Researcher: A glutamine on a helix of uroporphyrinogen-III C-methyltransferase from Cytophagales faces our nanobody, in a site that mixes leucines, tyrosines and glutamates.

The target is: MNSPKLTLVGAGPGDPELITLKAIKALKSADVVLYDHLASQDLLEYAETAELVYVGKRGHKRGISQEQINELIVEKAFEKGHVVRLKGGDPFVFGRGVEEINFVTERGIPASYIPGVSSVNSIGLSGIPLTDRNSADGYWVITGHKKDGSLSSDIALASQSNSTLVILMGMSKLAEIEAIFSSQERTNVPVAIIQHVSTQNEKLAIGTVGSLVALAEENELTNPAVIVIGEVVNALKNGFGEALKEQISIYQRVA

The starting nanobody is: QVQLQESGGGLVQAGGSLRLSCAASGSTDNINIMGWYRQAPGKQRELVAHSFSSGKTGYADSVKGRFTISRDNAKNTVYLQMNSLKPEDTAVYYCNALQFPSEYIIYEYWGQGTQVTVSS

Modelled complex:
Amino acid sequence: MNSPKLTLVGAGPGDPELITLKAIKALKSADVVLYDHLASQDLLEYAETAELVYVGKRGHKRGISQEQINELIVEKAFEKGHVVRLKGGDPFVFGRGVEEINFVTERGIPASYIPGVSSVNSIGLSGIPLTDRNSADGYWVITGHKKDGSLSSDIALASQSNSTLVILMGMSKLAEIEAIFSSQERTNVPVAIIQHVSTQNEKLAIGTVGSLVALAEENELTNPAVIVIGEVVNALKNGFGEALKEQISIYQRVA
Amino acid sequence: QVQLQESGGGLVQAGGSLRLSCAASGSTDNINIMGWYRQAPGKQRELVAHSFSSGKTGYADSVKGRFTISRDNAKNTVYLQMNSLKPEDTAVYYCNALQFPSEYIIYEYWGQGTQVTVSS
Repeated sequence: MNSPKLTLVGAGPGDPELITLKAIKALKSADVVLYDHLASQDLLEYAETAELVYVGKRGHKRGISQEQINELIVEKAFEKGHVVRLKGGDPFVFGRGVEEINFVTERGIPASYIPGVSSVNSIGLSGIPLTDRNSADGYWVITGHKKDGSLSSDIALASQSNSTLVILMGMSKLAEIEAIFSSQERTNVPVAIIQHVSTQNEKLAIGTVGSLVALAEENELTNPAVIVIGEVVNALKNGFGEALKEQISIYQRVA
Repeated sequence: QVQLQESGGGLVQAGGSLRLSCAASGSTDNINIMGWYRQAPGKQRELVAHSFSSGKTGYADSVKGRFTISRDNAKNTVYLQMNSLKPEDTAVYYCNALQFPSEYIIYEYWGQGTQVTVSS
């Protein structure tokens, strides 16, 4: 009987080649892997001897609750030993990893964490740098809405700064985000919406924040998507972004 | 929708062999992982073996060297050859399939189970 333990593992933004070596080692040593749809299916092949437990949504319906996931982690750890919780991106970047760690450690199960490449760090694959000395003094990464479903008030603060604003989980709040920038007379600030970053199904739309809602609707953009607001959207010369993508039709359709 | 139907269970004496089959029917495109789990009375369900669409396989330590999983992609059927059976292998054996129609959609399916009883 293996001793109970939890390892939270970041799966990366979607491309399985962006997995870390430590993540691969953890998957190979797992007795149970809990995973959802945000982790690439190719990663499950590393868990050759582990029970595979899907905890995500089924089709387009919600999966089990976070409370049920937490209880399942504890149950599997005591029954089987080493539980790997495989989470999309990085578990500490809006991934609820702190909740899972606290829940199991309160119950005597040791826990560890392996970082993953976040969607935040992956926007460069779409030709958009997170920072640039000439375009941004820093960056903010903010949720589009709080636990109660409301828009994070920090978006208004970030909109007044010279920083790049990266909004996760913001697609249901586009009108409110647009209104904030319009009220500050900053409708011409560049914006990008990047759906399915790092994957073959990536969609990219670039425009100005004053037309954020129209940009999303005209390009039929949905979750999962990252919203990037700031001069960094235009920081790279056209040759780099267009040559890198070679999907000129994609840029032309959104522009 | 995918349906999984197990067959091949039964009663066998210790040291004997059985071969389980699991046929997938319905919308079977993109079934990437098929496998077998088992649940003994009073115990939690545990992995027996995986078969990945890549051809890679994996086994629980308790069955390595005795059980072999194989897959017929043309029939969407996975088999479990169980040799050198022990009373500890007595359980209900469940077929499991994971279908990945896209990068972001996963469907999971379970069969109804087939009883394997190994007498001493």

Modeller: That glutamine is target Gln41. Numbering runs sequentially along each chain, without an antibody scheme. All structures and outcomes here are computed from models of the interface, not measured.

Researcher: The first variant has Gly58Asn and Tyr59His in the binder's CDR2 loop, and Tyr107Ser in CDR3. Gly58 and Tyr59 graze target Glu48, Tyr59 also brushes Thr49, and Tyr107 rests on target Gly59. What happens?

Modeller: It ranks far lower than the start, which remains the running best. No reliable bound arrangement emerges, so contacts cannot show which mutation is responsible.

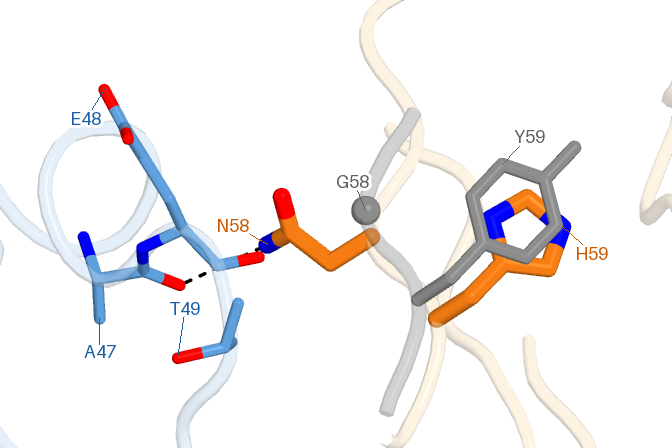
Gly58Asn and Tyr59His near target Ala47, Glu48 and Thr49, with old side chains gray, new ones orange and target residues blue. These views use one predicted model apiece and draw its polar contacts as dashes; the discussion ignores those that don't recur across predictions.

Researcher: What about Phe52Ile, Ser54Gly and Glu103Ser? In CDR2, Phe52 lies against target Leu44 and Glu45, and Ser54 hydrogen-bonds to that glutamate. In CDR3, Glu103 hydrogen-bonds to target Thr199.

Modeller: Computed binding goes down sharply, and the nanobody's placement becomes uncertain. Removing an aromatic ring and changing hydrogen-bonding groups together may cost too much.

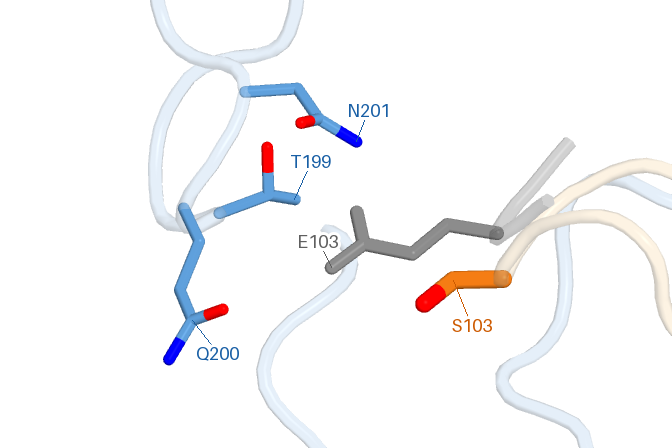
Glu103Ser, overlaid on the earlier pose, near target Thr199, Gln200 and Asn201.

Researcher: And Tyr107Arg alone, replacing the ring on target Gly59?

Modeller: The ranking hardly moves, so tyrosine stays. Arginine finds no lasting contact with the target, suggesting that the ring's contact contributes little.

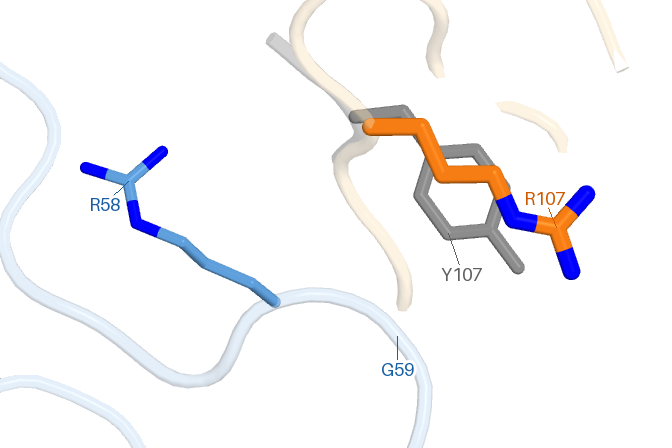
Tyr107Arg beside target Arg58 and Gly59.

Researcher: Next come Leu98Lys, Phe100Gln and Glu108Asp, all in CDR3. Leu98 skims target Tyr35, Phe100 leans on target Gln41, and Glu108 forms a salt bridge with target Arg58.

Modeller: This variant is predicted to stabilize the complex and becomes the running best. Gln100 still lies against Gln41 and now hydrogen-bonds to it, Asp108 keeps the salt bridge, and Lys98 lightly contacts target Tyr35, Gln41 and Leu52. Pairing amide with amide plausibly helps, though this comparison doesn't separate the mutations.

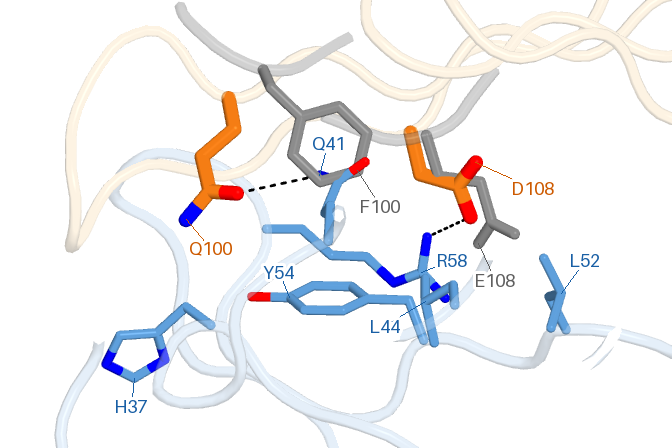
Phe100Gln and Glu108Asp with target residues including Gln41, Tyr54 and Arg58.

Researcher: On that design, consider Phe52Ala, Glu103Tyr and Tyr104Ala. Phe52 covers target Leu44, Glu45 and Leu52. Glu103 hydrogen-bonds to target His196 and touches Thr199, while Tyr104 sits against target His37 and His196.

Modeller: The modelled interaction gets much weaker, with no trustworthy binding geometry. Trimming both rings to methyl groups probably removes useful packing, although the new tyrosine could also contribute to the drop.

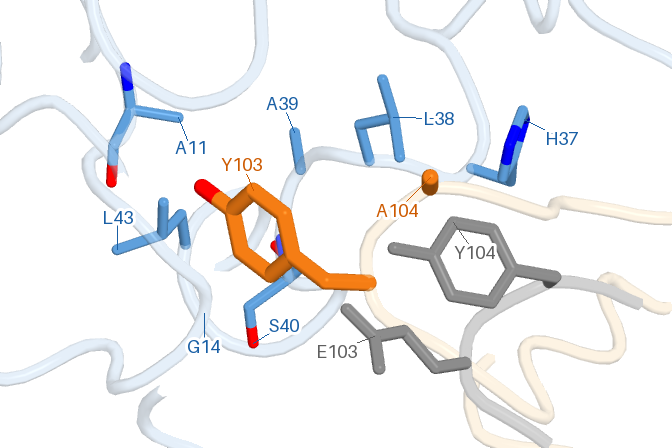
Glu103Tyr and Tyr104Ala, overlaid on the earlier pose, with target residues including Gly14, His37 and Leu38.

Researcher: How do Ser54Asn, Glu103Leu and Tyr104Ile fare? Ser54 bonds to target Glu45, Glu103 bonds to target His196, and Tyr104 contacts both of those target histidines.

Modeller: They are expected to reduce affinity greatly, and the docking is too uncertain to read. Leucine and isoleucine side chains cannot hydrogen-bond, which may suit these partly polar loops poorly, but the asparagine could matter too.

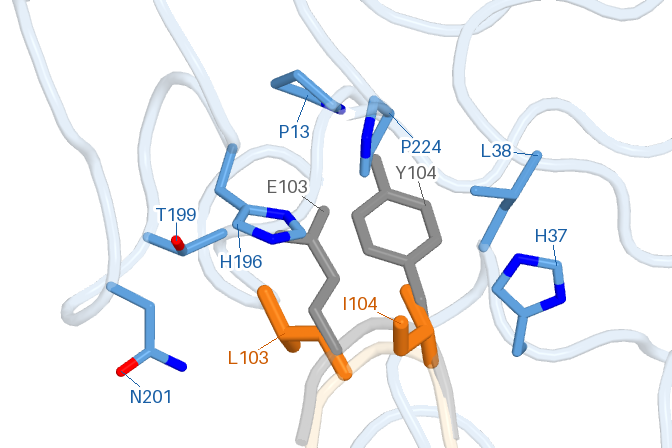
Glu103Leu and Tyr104Ile with target residues including His37, His196 and Thr199.

Researcher: Take Asn32Glu, Glu103Asp and Ile106Asp. Asn32, in CDR1, just reaches target Gln41, and Glu103 meets target His196 and Thr199. Ile106, in CDR3, contacts target His37 and Tyr54 and shares a backbone hydrogen bond with target Gly59.

Modeller: That variant ranks far below the running best and has no convincing placement. One possible cost is stripping water from a carboxylate where hydrophobic Ile106 sat.

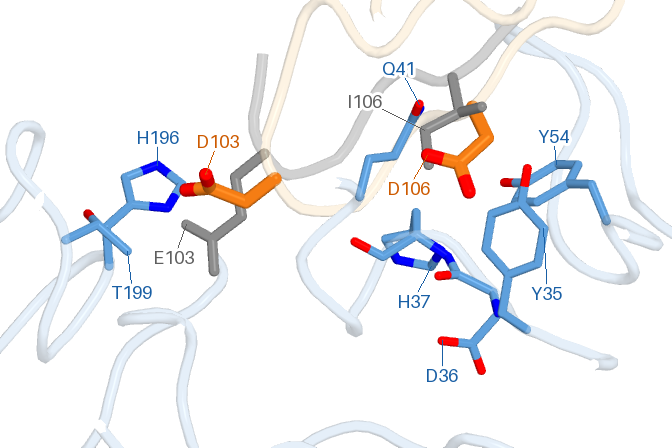
Ile106Asp and Glu103Asp, overlaid on the earlier pose, with target residues including His37, Tyr54 and His196.

Researcher: What of Ile33Val, Gln100Phe and Ile106Thr? Ile33, in CDR1, touches target Leu44, Gln100 bonds to target Gln41, and Ile106 lies against target His37 and Tyr54.

Modeller: Computed binding goes down. Val33 makes no steady contact, Phe100 touches Gln41 and Leu44 without hydrogen-bonding, and Thr106 retains only Tyr54. Elsewhere in the binder, Asp108 loses its salt bridge, His50 shifts its bond from the backbone of target Ala50 to that of Glu48, and Tyr104 gains one to target His196. The losses seem to outweigh the gains.

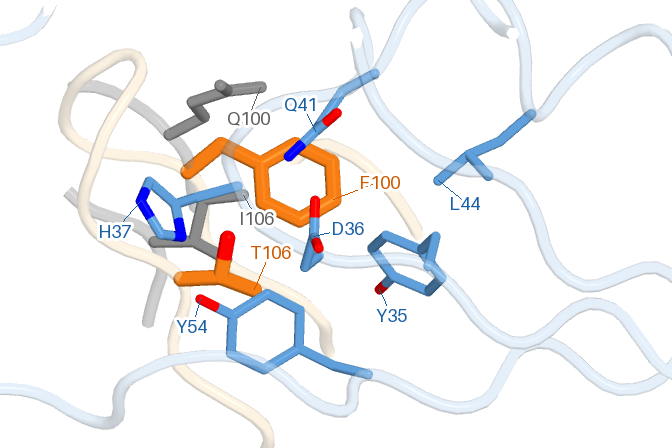
Ile106Thr and Gln100Phe with target residues including His37, Gln41, Leu44 and Tyr54.

Researcher: And Ile106Ala alone, at that same contact with target His37, Tyr54 and Gly59?

Modeller: The modelled interaction gets much stronger, making this the running best. Alanine still touches His37 and Tyr54, and its backbone now hydrogen-bonds to Tyr54. Binder Asn32 and the Gln99 backbone gain bonds to target Gln41, while Gln100 bonds to Gln41's backbone. The Asp108 salt bridge goes, as do the bonds from binder Gln44 to target Glu79 and from Glu103 to target His196. The smaller side chain may let CDR3 settle more snugly.

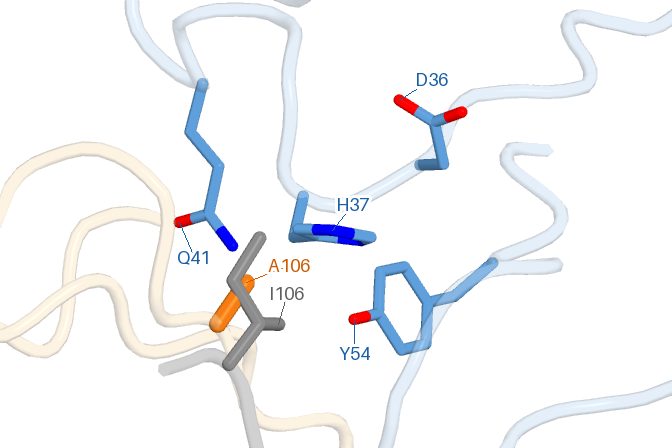
Ile106Ala with target Asp36, His37, Gln41 and Tyr54.

Researcher: From there, what does Phe52Arg do? The ring lies on target Leu44 and Glu45.

Modeller: It is predicted to destabilize the complex severely, leaving no dependable pose. Despite the nearby glutamate, this spot appears to prefer a hydrophobic ring to a flexible positive charge.

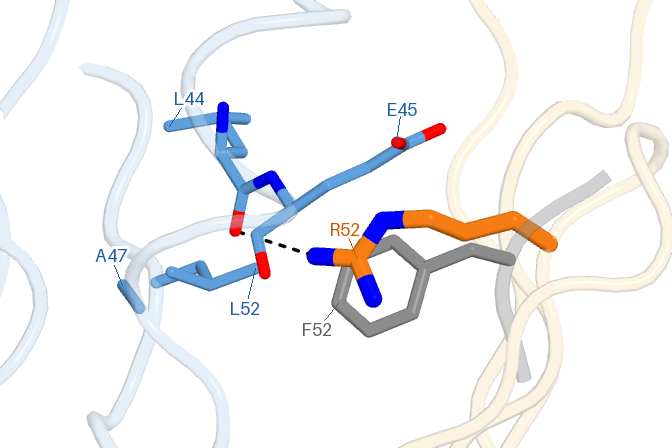
Phe52Arg near target Leu44, Glu45, Ala47 and Leu52.

Researcher: Tyr107Phe removes the hydroxyl from the ring beside target Gly59. How does it compare?

Modeller: Computed binding is essentially unchanged, and the running best stands. Phenylalanine contacts target Arg58 and Gly59, while binder Lys56 loses touch with target Glu45. The hydroxyl looks dispensable.

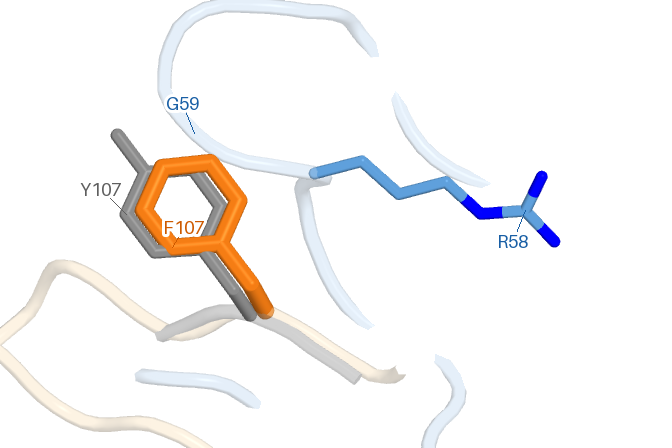
Tyr107Phe beside target Arg58 and Gly59.

Researcher: What about Gln100Phe by itself? Gln100 lies against target Gln41 and bonds to its backbone.

Modeller: Expected affinity falls steeply. The ring contacts target Tyr35 and Gln41 but cannot make that bond. Binder Asn32 and Gln99 also lose their bonds to Gln41, and framework Tyr37 loses its bond to the target Leu52 backbone. New bonds from binder Arg45 and Tyr104, to target Lys80 and His196 respectively, don't compensate. Glutamine likely supports a wider polar network.

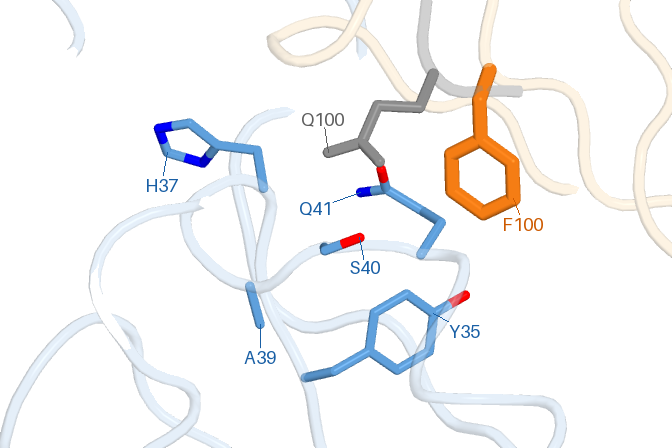
Gln100Phe with target residues including Tyr35, His37 and Gln41.

Researcher: And Asp108Gln? The aspartate now rests against target Tyr54.

Modeller: It ranks much lower. Glutamine scarcely reaches Tyr54, and binder Lys98 loses a hydrogen bond to the target Leu52 backbone. The Arg58 salt bridge is already absent from the running best, so the acid may instead help position Lys98.

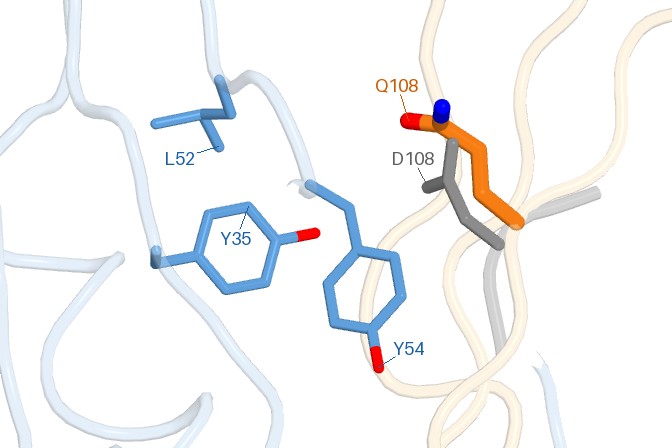
Asp108Gln near target Tyr35, Leu52 and Tyr54.

Researcher: How about Ser53Ile with Glu103Pro? Ser53, in CDR2, has no consistent target contact. Glu103 touches target Thr199 and Asn201, hydrogen-bonding to the latter.

Modeller: The pair is expected to enhance affinity and is carried forward. Ile53 grazes target Glu45, which binder Lys56 no longer touches, and Pro103 keeps both contacts without the hydrogen bond. Proline might stiffen CDR3 usefully, but the contacts don't explain the gain, and neither mutation appears alone.

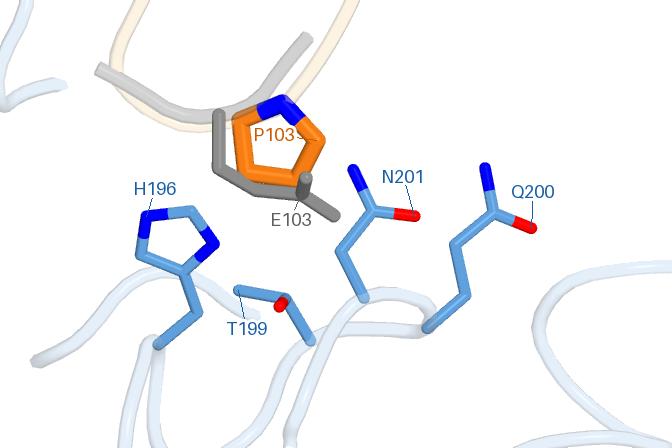
Glu103Pro with target His196, Thr199, Gln200 and Asn201.

Researcher: Which design is best overall?

Modeller: That one, which ranks far above the start and has a confidently predicted interface. It carries Ser53Ile, Leu98Lys, Phe100Gln, Glu103Pro, Ile106Ala and Glu108Asp.

Its sequence is: QVQLQESGGGLVQAGGSLRLSCAASGSTDNINIMGWYRQAPGKQRELVAHSFISGKTGYADSVKGRFTISRDNAKNTVYLQMNSLKPEDTAVYYCNAKQQPSPYIAYDYWGQGTQVTVSS

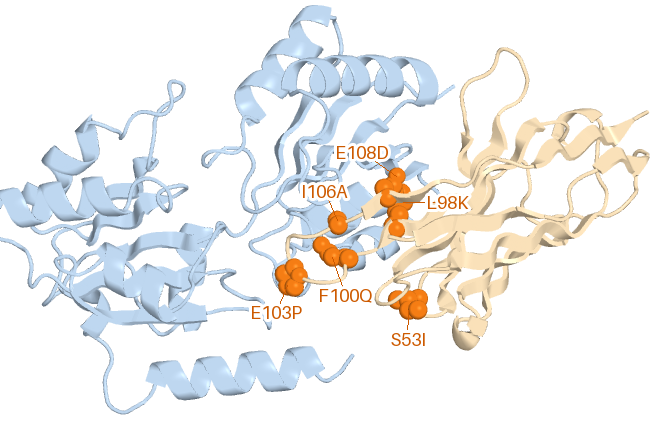
The whole final complex, with the target pale blue, the binder pale orange and side chains that differ from the start as orange spheres.

Researcher: So what does this target want from a binder?

Modeller: The predictions favor hydrogen-bond partners around target Gln41: binder Gln100, Asn32 and the Gln99 backbone. They favor a small alanine at binder position 106 against target His37 and Tyr54, and an acid at 108, alongside Lys98 bonding to target Tyr35 and the Leu52 backbone. Hydrophobic Phe52 and Ile33 cover target Leu44, while binder Tyr37 and His50 bond to the target backbone, and Ser54 and Lys56 meet target Glu45 and Glu48. Tyr104 near target His196 seems worth keeping, as does Pro103 with Ile53, though that evidence comes only from combined mutations. Binder position 107 tolerates arginine or phenylalanine. The predictions argue against arginine at binder position 52, phenylalanine at 100 and glutamine at 108, and less certainly against aspartate or threonine at 106.